Student: The target is a bacterial DNA primase, with this sequence: MREMFCRDFHDTYIETSQSGKGLHIFAKGKIAYNFNNQIEKVEMYQNNRCIAMTGNSVDGTLNNIIDKQKEIDKYYECFEPKKSIREQIKAYQSDNDSLPDAPKIIETMCKHNIKAKGLFEGTISSGDASKDDFLLLLLMNSYTHGNEILMKDIFLKSALNRIDDKSKRKNEAAYIRYLEDSIKKAIRYGNQRYWDYNYHRKSVGDSRD

The starting minibinder has 66 residues: MPKDFRDAVLQALAGGYEAFLDPNINAYVVRKPGDPEFLPPLDPDKDLPPTRRSKDSKVVFIEIKD

Folding the sequences together gives this model.
């Protein structure tokens, strides 16, 4: 297994772990979800984790982090675990330990991103409802750290939400499926530079006593 | 400034620091050994150097365990 990863990722940065027995691979790309495949012993993260570095680079690899989206997609499909509810919940909670509640996320997003504020409040429109939905979800991704539950909750609180439209009442399940699919796309294609709530809370989060 | 990513990691380690990649802010962060807190990260709203390839970069970390 290590040989496959080294062969496919040799042209990006790879180091050995502190024990010397594991590999840390850093590559440019996107994934829909962080995961920890405890059976295959493979993990992928793009957010919600600070990674301790060793500098013990693997011979024949590059000194820089390079785009490896094709290889990331290949190994994501191979190693993303079967979705036992328990394993998904555990990994999901681990990724979101630092997130505030929805009201604080909305406040932060609207304060620091005027386009997101306009979309959320309904004061900006492209004239295409589906385009506006996706753009708000793309912008929201940074502030929710790709948390689907929070993204859905916050979107349903926005001016763009149409779940209560009487003309669509018969299709509420279809509307929720549309929103969930749009959220997954926004996570995959959205900006993965997630907002650091600890950075902006540093003066408040300092030692008390 | 380091000339590449590995050089940044090696310079920090040689200086006696612990080095980390934070893919959430796409930034390189360091701390002194035994310090429970990181040095303050750079302000993302200022003219701070992000990561070396930051603006259109996204980093995926892949760990293969023992």
């Amino acid at each position: 297994m290590r040989e496959m990863f080294c062969r496919d990722f040799h042209d990006t940065y790879i180091e050995t772990s502190q024990s010397g027995k594991g590999l840390h691979i850093f590559a440019k790309g996107k994934i829909a979800y962080n995961f920890n495949n405890q059976i295959e012993k493979v993990e992928m993260y793009q957010n919600n984790r600070c990674i301790a570095m060793t500098g013990n680079s693997v011979d024949g690899t590059l000194n820089n982090i390079i785009d490896k989206q094709k290889e990331i997609d290949k190994y994501y499909e191979c190693f993303e675990p079967k979705k036992s509810i328990r394993e998904q919940i555990k990994a999901y909670q681990s990724d979101n330990d630092s997130l505030p509640d929805a009201p604080k996320i909305i406040e932060t997003m609207c304060k620091h991103n005027i386009k997101a504020k306009g979309l959320f409040e309904g004061t900006i429109s492209s004239g295409d409802a589906s385009k506006d939905d996706f753009l708000l979800l793309l912008l929201m991704n940074s502030y929710t750290h790709g948390n689907e539950i929070l993204m859905k909750d916050i979107f349903l609180k926005s001016a763009l939400n149409r779940i209560d439209d009487k003309s669509k009442r018969k299709n509420e399940a279809a509307y929720i499926r549309y929103l969930e699919d749009s959220i997954k796309k926004a996570i995959r294609y959205g900006n993965q530079r997630y907002w650091d709530y600890n950075y902006h809370r540093k003066s408040v989060g300092d030692s008390r006593d | 400034m380091p000339k590449d990513f590995r050089d940044a990691v090696l310079q920090a380690l040689a200086g006696g620091y612990e080095a980390f990649l934070d893919p959430n802010i796409n930034a390189y962060v360091v701390r002194k050994p035994g310090d429970p807190e990181f040095l303050p990260p750079l302000d993302p709203d200022k003219d701070l150097p992000p990561t070396r390839r930051s603006k259109d970069s996204k980093v995926v970390f892949i760990e293969i365990k023992d």

Where do they meet?

Tutor: The binder's last strand forms backbone hydrogen bonds with target strands around Ile25 and Glu43. Its first strand pairs with target Ile51 and Met53, and its helix rests near target Tyr13 and Asn63. All binding effects here are estimated from modelled structures, without experimental testing.

Student: With that as the baseline, what about glutamate in place of Ile25 and isoleucine in place of Asp43?

Tutor: Neither binder loop residue has a steady target contact. The pair is predicted to be harmless, and the baseline stays. The design cannot be placed reliably, so its contacts are unknown.

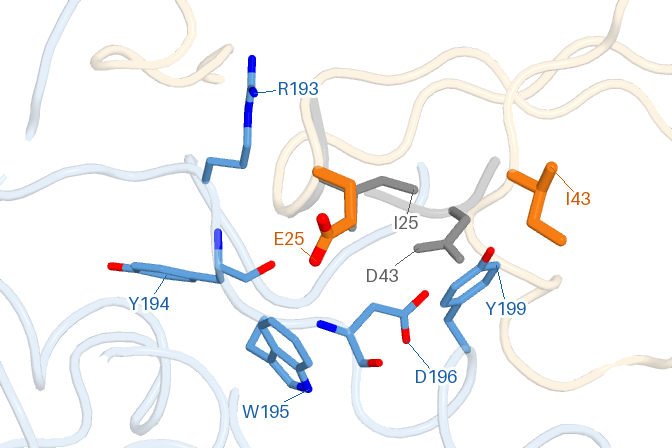
Glutamate in place of Ile25 and isoleucine in place of Asp43, with old side chains gray, new ones orange, and target residues, including Tyr194 and Trp195, blue. Here and below, any dashes link polar atoms that lie close in one sampled model; the text counts only contacts that most of the models share.

Student: And glutamate in place of Asp43, with methionine in place of Asp66?

Tutor: Asp43 has no regular partner, while Asp66 touches target Lys21. Predicted affinity is about the same, so neither change is kept. This pose is also too uncertain to interpret.

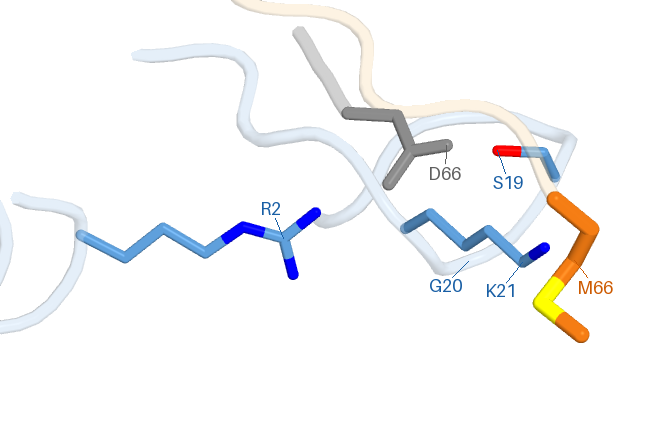
Methionine in place of Asp66, with target Arg2 and Lys21.

Student: What about valine in place of Phe5 and tyrosine in place of Ile62?

Tutor: Binder Phe5, in the helix, lies against target Tyr13, Met53 and Ile65. Ile62, in the last strand, meets target Phe5, Phe9, Ile25 and Met44. The pair is predicted to be harmful. No dependable pose emerges, but valine may underfill one hydrophobic patch, or tyrosine may crowd the other.

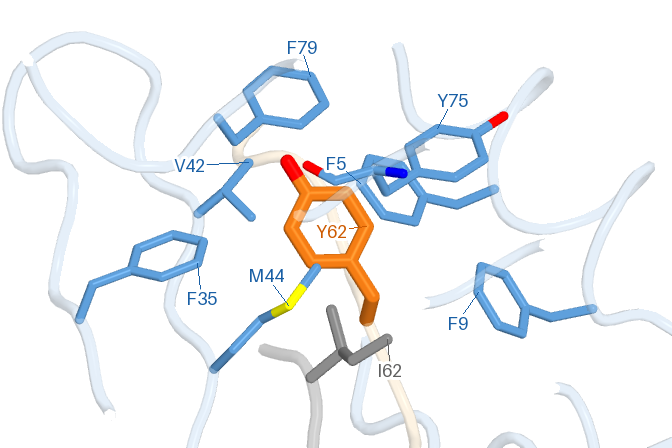
Tyrosine in place of Ile62, with target Phe5, Phe9 and Met44.

Student: Glutamine in place of Pro44, and valine in place of Glu63?

Tutor: Pro44 has no lasting contact. Glu63 touches target His24 and pairs backbones with the like-charged Glu43. The changes are predicted to be harmless, leaving the baseline as it is. In a shifted pose, valine keeps both partners and glutamine finds none. Any relief of repulsion may be offset as binder Ile64 leaves target Ile25.

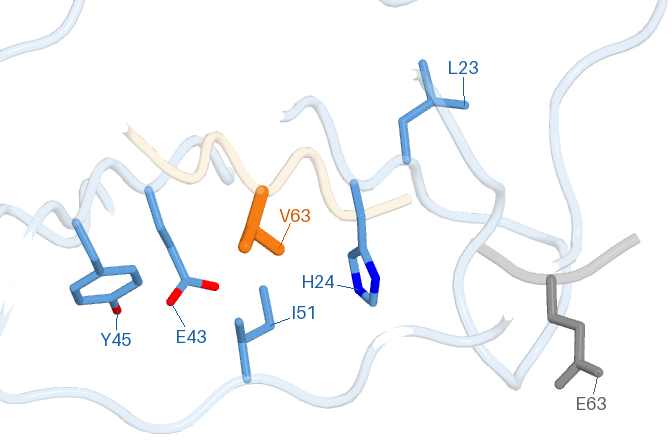
Valine in place of Glu63, with target His24 and Glu43.

Student: How about leucine in place of Pro44 and glutamate in place of Lys65?

Tutor: Pro44 is in a loop without a partner; Lys65 pairs backbones with target Lys41 and forms a salt bridge with Glu43. The modelled interface improves, and this becomes the baseline. Leu44 grazes target Ile65, while Glu65 keeps the backbone bond and settles against the oppositely charged Lys41. The pose shifts, and binder Asp66 gains a salt bridge to target Arg2 and a backbone bond to Lys21. Better anchoring of the tail may help, though neither change can be credited alone.

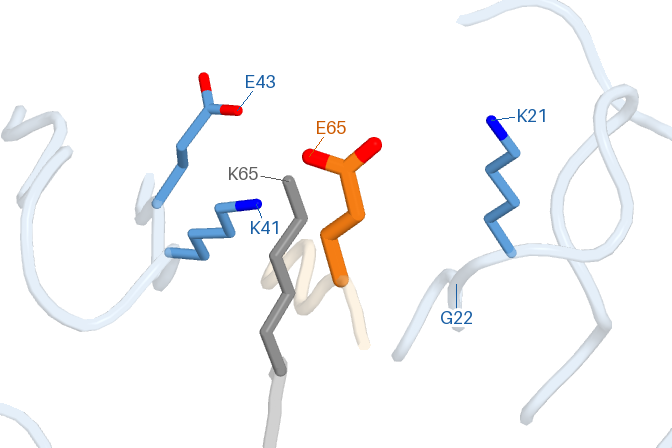
Glutamate in place of Lys65, with target Lys41 and Glu43.

Student: Glutamine in place of Leu21, with lysine in place of Glu37?

Tutor: Leu21, in the first strand, touches target Phe26 and pairs backbones with Ile51; loop residue Glu37 has no steady partner. Predicted affinity decreases. The pose is unresolved, but polar glutamine may be a poor match for the aromatic ring.

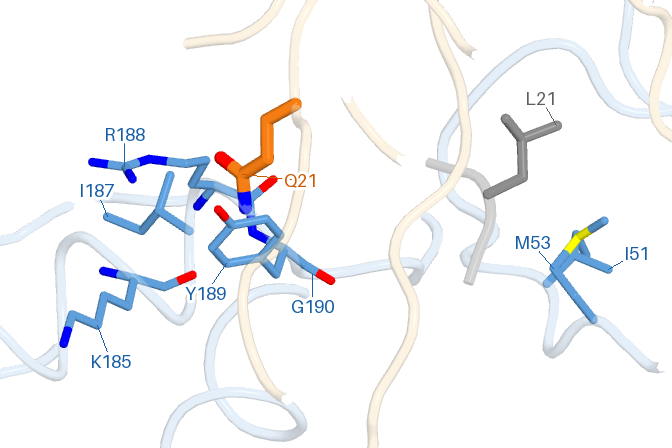
Glutamine in place of Leu21, with target Ile51, Met53 and Tyr189.

Student: What does glycine in place of Ser57 do?

Tutor: This binder loop serine rests against target Lys28. The change is expected to reduce affinity greatly. There is no trustworthy pose to inspect, though glycine removes the side chain and may loosen the approach to the last strand.

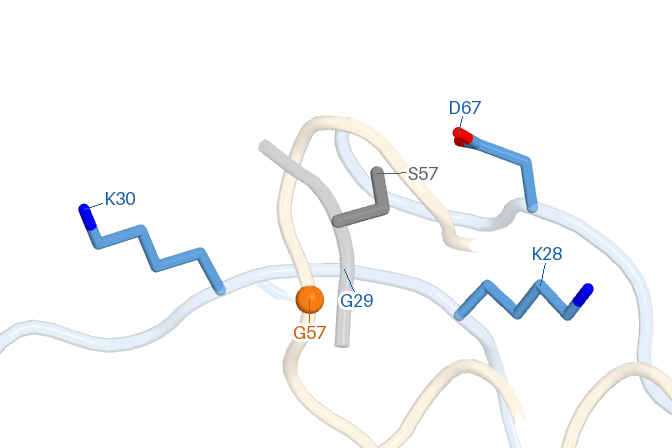
Glycine in place of Ser57, with target Lys28 and Lys30.

Student: And alanine in place of Phe61?

Tutor: Phe61, in the last strand, contacts target His24, Phe26, Tyr45 and Ile51. The modelled interface deteriorates. Alanine retains Phe26, Ile51 and a backbone bond to Tyr45, but loses the packing against His24 and Tyr45, and binder Val59 leaves target Ile65. Thinner packing is a plausible cause.

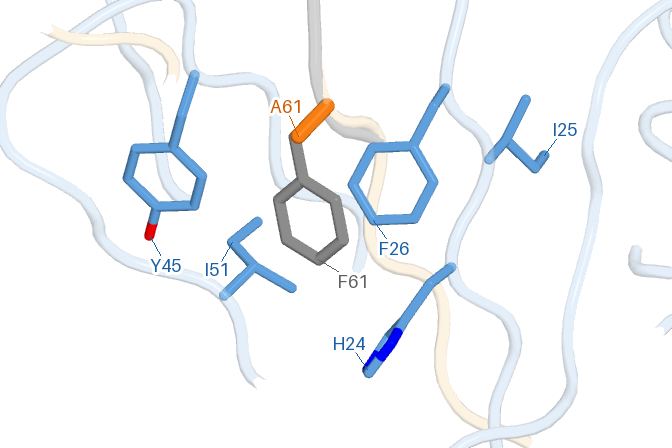
Alanine in place of Phe61, with target His24, Phe26 and Tyr45.

Student: What about asparagine in place of Ser57?

Tutor: The serine's partner is still target Lys28. This is predicted to be harmful. Asparagine hydrogen-bonds to that lysine, but the pose moves, and binder residues 4 to 6 lose contacts with the target's Asn63 and Ser57. Taken with glycine, this suggests that serine's size and backbone preferences suit the loop.

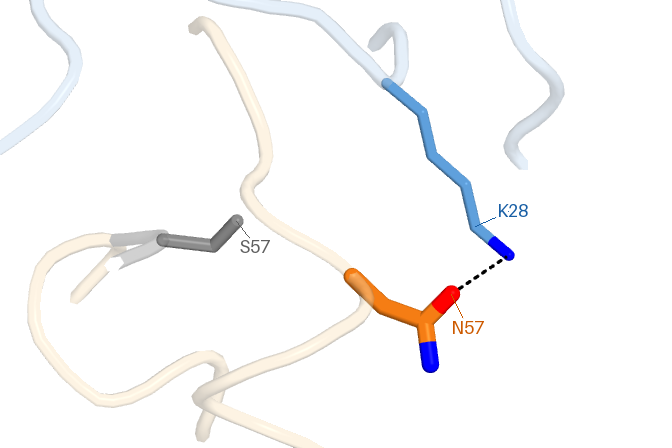
Asparagine in place of Ser57, with target Lys28.

Student: Proline in place of Leu21?

Tutor: Leucine supplies packing against target Phe26 and a backbone bond to Ile51. Predicted affinity decreases. Proline holds no steady contact, and as the binder shifts, its Phe5 loses target Tyr13, Asn63 and Ile65. Proline lacks an amide hydrogen and probably disrupts strand pairing; like glutamine, it also removes leucine's branched hydrophobic side chain.

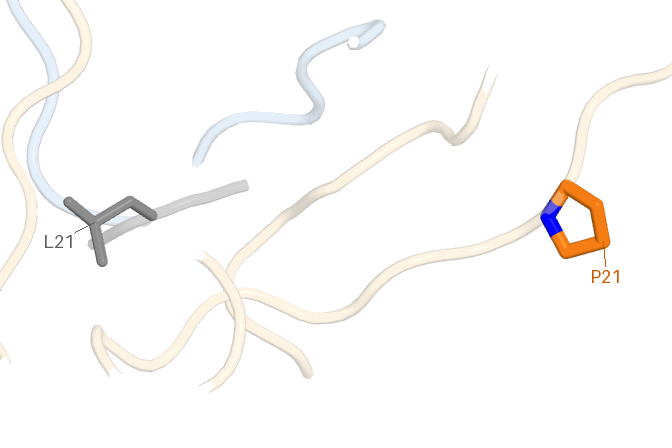
Proline in place of Leu21, with no target residue near enough to draw.

Student: Leucine in place of Tyr28, together with asparagine in place of Arg53?

Tutor: Tyr28, in the second strand, has no stable contact, and loop residue Arg53 sits near the similarly positive target Lys28. The modelled interface improves greatly, giving a new baseline. Leu28 only brushes target Met53, as Asn53 does target Asp67. Elsewhere, binder Asp22 gains a salt bridge to target Arg188 and a hydrogen bond to Tyr189, although the tail's bridge to Arg2 goes. Reduced repulsion and these indirect gains may both contribute, but the changes cannot be separated.

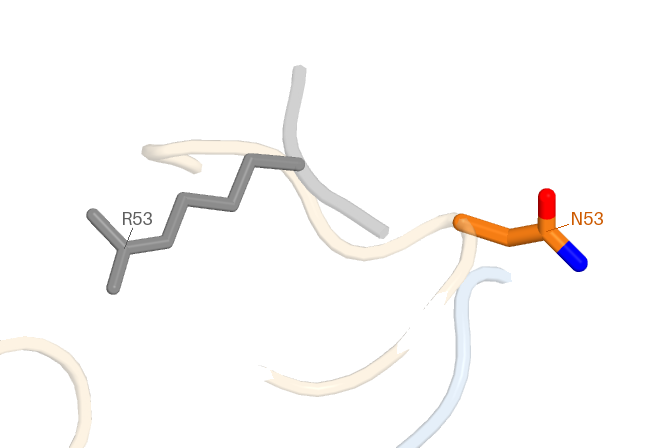
Asparagine in place of Arg53, with no target residue near enough to draw.

Student: What about serine in place of Asp4 and isoleucine in place of Asp35?

Tutor: Both are in loops: Asp4 hydrogen-bonds to target Asn63, and Asp35 skims target Lys131 and Phe134. The pair is predicted to be very harmful. Neither replacement keeps a steady contact, and the shifted pose breaks Asp22's bonds to target Arg188 and Tyr189. Losing polar anchors in separate regions may explain it.

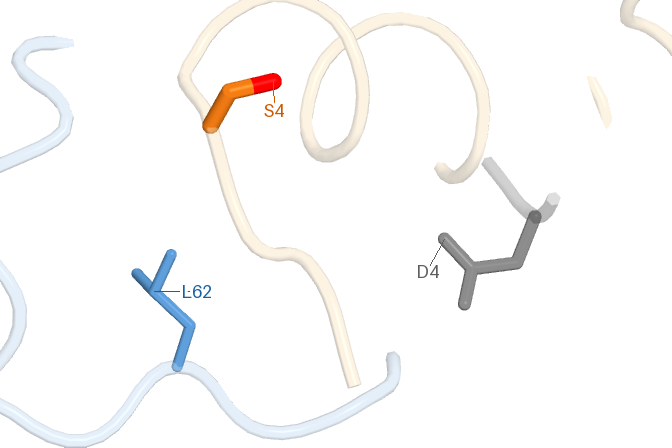
Serine in place of Asp4, with target Leu62.

Student: And threonine in place of Phe5?

Tutor: The binder's ring covers target Tyr13, Met53 and Ile65. Predicted affinity decreases sharply. Threonine keeps Ile65 and the backbone bonds, and adds a hydrogen bond to target Asn64, but no longer reaches Tyr13 or Met53. Binder Asp22 also loses its salt bridge. This patch seems to need a large hydrophobic group, consistent with the earlier valine design.

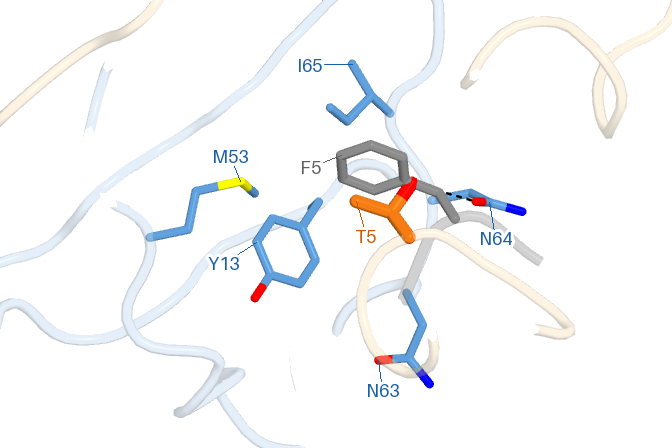
Threonine in place of Phe5, with target Tyr13, Met53 and Asn64.

Student: Leucine in place of both Asp4 and Ile62?

Tutor: Asp4 bonds to target Asn63, and Ile62 nestles among target Phe5, Phe9, Ile25 and Met44. This is expected to reduce affinity substantially. Without a reliable pose, the cause stays open: it could be the lost hydrogen bond, leucine's different branching, or both.

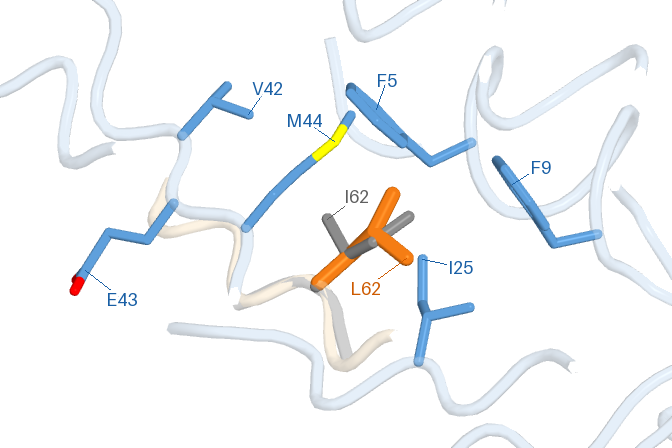
Leucine in place of Ile62, with target Phe5, Phe9 and Ile25.

Student: How about leucine in place of Phe20 and valine in place of Arg31?

Tutor: Phe20 lies along target Cys50, Ile51, Ala52 and Tyr189. Arg31, in the second strand, lightly meets target Phe134, Leu138 and Tyr189. Predicted affinity decreases steeply. The design's placement is uncertain, but the smaller side chains may fail to span these surfaces.

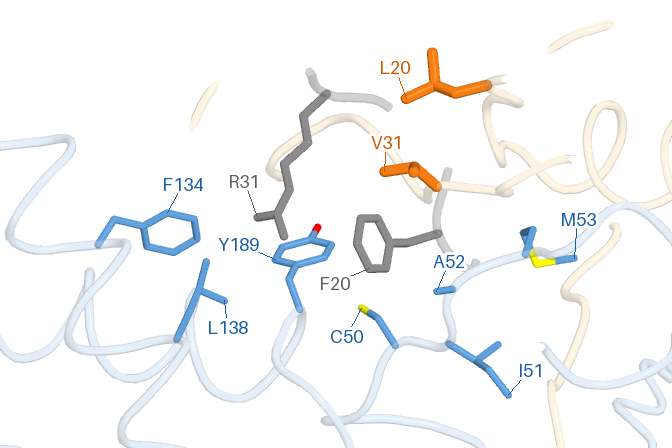
Leucine in place of Phe20 and valine in place of Arg31, with target Cys50, Phe134 and Tyr189.

Student: What does alanine in place of Phe61 do on the current baseline?

Tutor: Here Phe61 touches target Phe26, Tyr45 and Ile51. The change is predicted to be helpful and is kept. Alanine again retains Phe26, Ile51 and the backbone bond to Tyr45, while binder Phe38 trades target Lys185 for Phe134. The ring has no His24 contact to lose on this baseline, which may make it more dispensable, but the contacts do not fully explain the reversal.

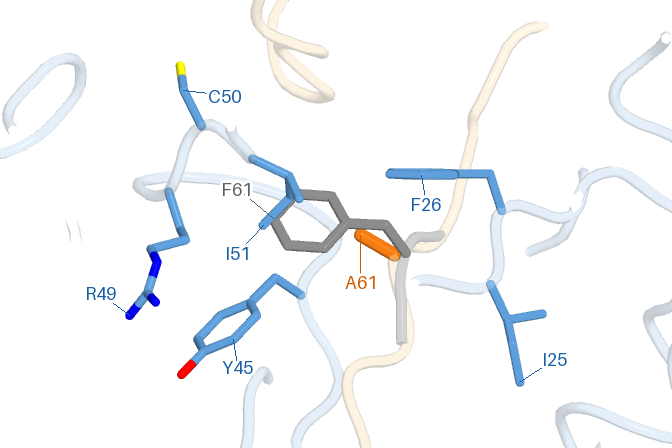
Alanine in place of Phe61, with target Phe26, Tyr45 and Ile51.

Student: Which design is best overall?

Tutor: That last one, with a confidently modelled interface and predicted affinity far above the start. It carries leucine in place of Tyr28 and of Pro44, asparagine in place of Arg53, alanine in place of Phe61 and glutamate in place of Lys65.

Its sequence is: MPKDFRDAVLQALAGGYEAFLDPNINALVVRKPGDPEFLPPLDLDKDLPPTRNSKDSKVVAIEIED

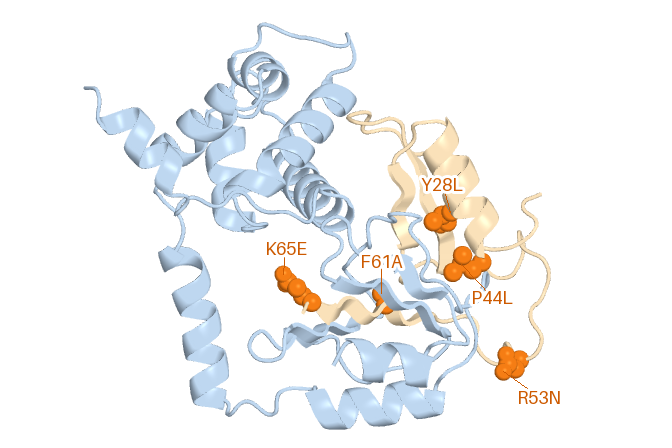
The final complex, with the target pale blue, the binder pale orange and side chains that differ from the start as orange spheres.

Student: So what does this target want from a binder?

Tutor: The predictions favor backbone pairing along the binder's first and last strands, with hydrophobic side chains at Phe20, Leu21, Val60, Ile62 and Ile64, and a large ring at Phe5 in the helix. Around these, they favor serine at 57 and aspartates at 4 and 22 for polar bonds. They also favor a neutral residue at 53 near target Lys28, glutamate at 65 beside target Lys41, and leucines at 28 and 44. Several of these preferences rest only on paired changes or modelled contacts.

They argue against small residues at 5, proline at 21, and glycine or asparagine at 57, and suggest caution with even conservative swaps at 20 and 62. Position 61 depends on context: its backbone bond persists with either side chain, but the predictions favor alanine only once Leu28 and Asn53 are present.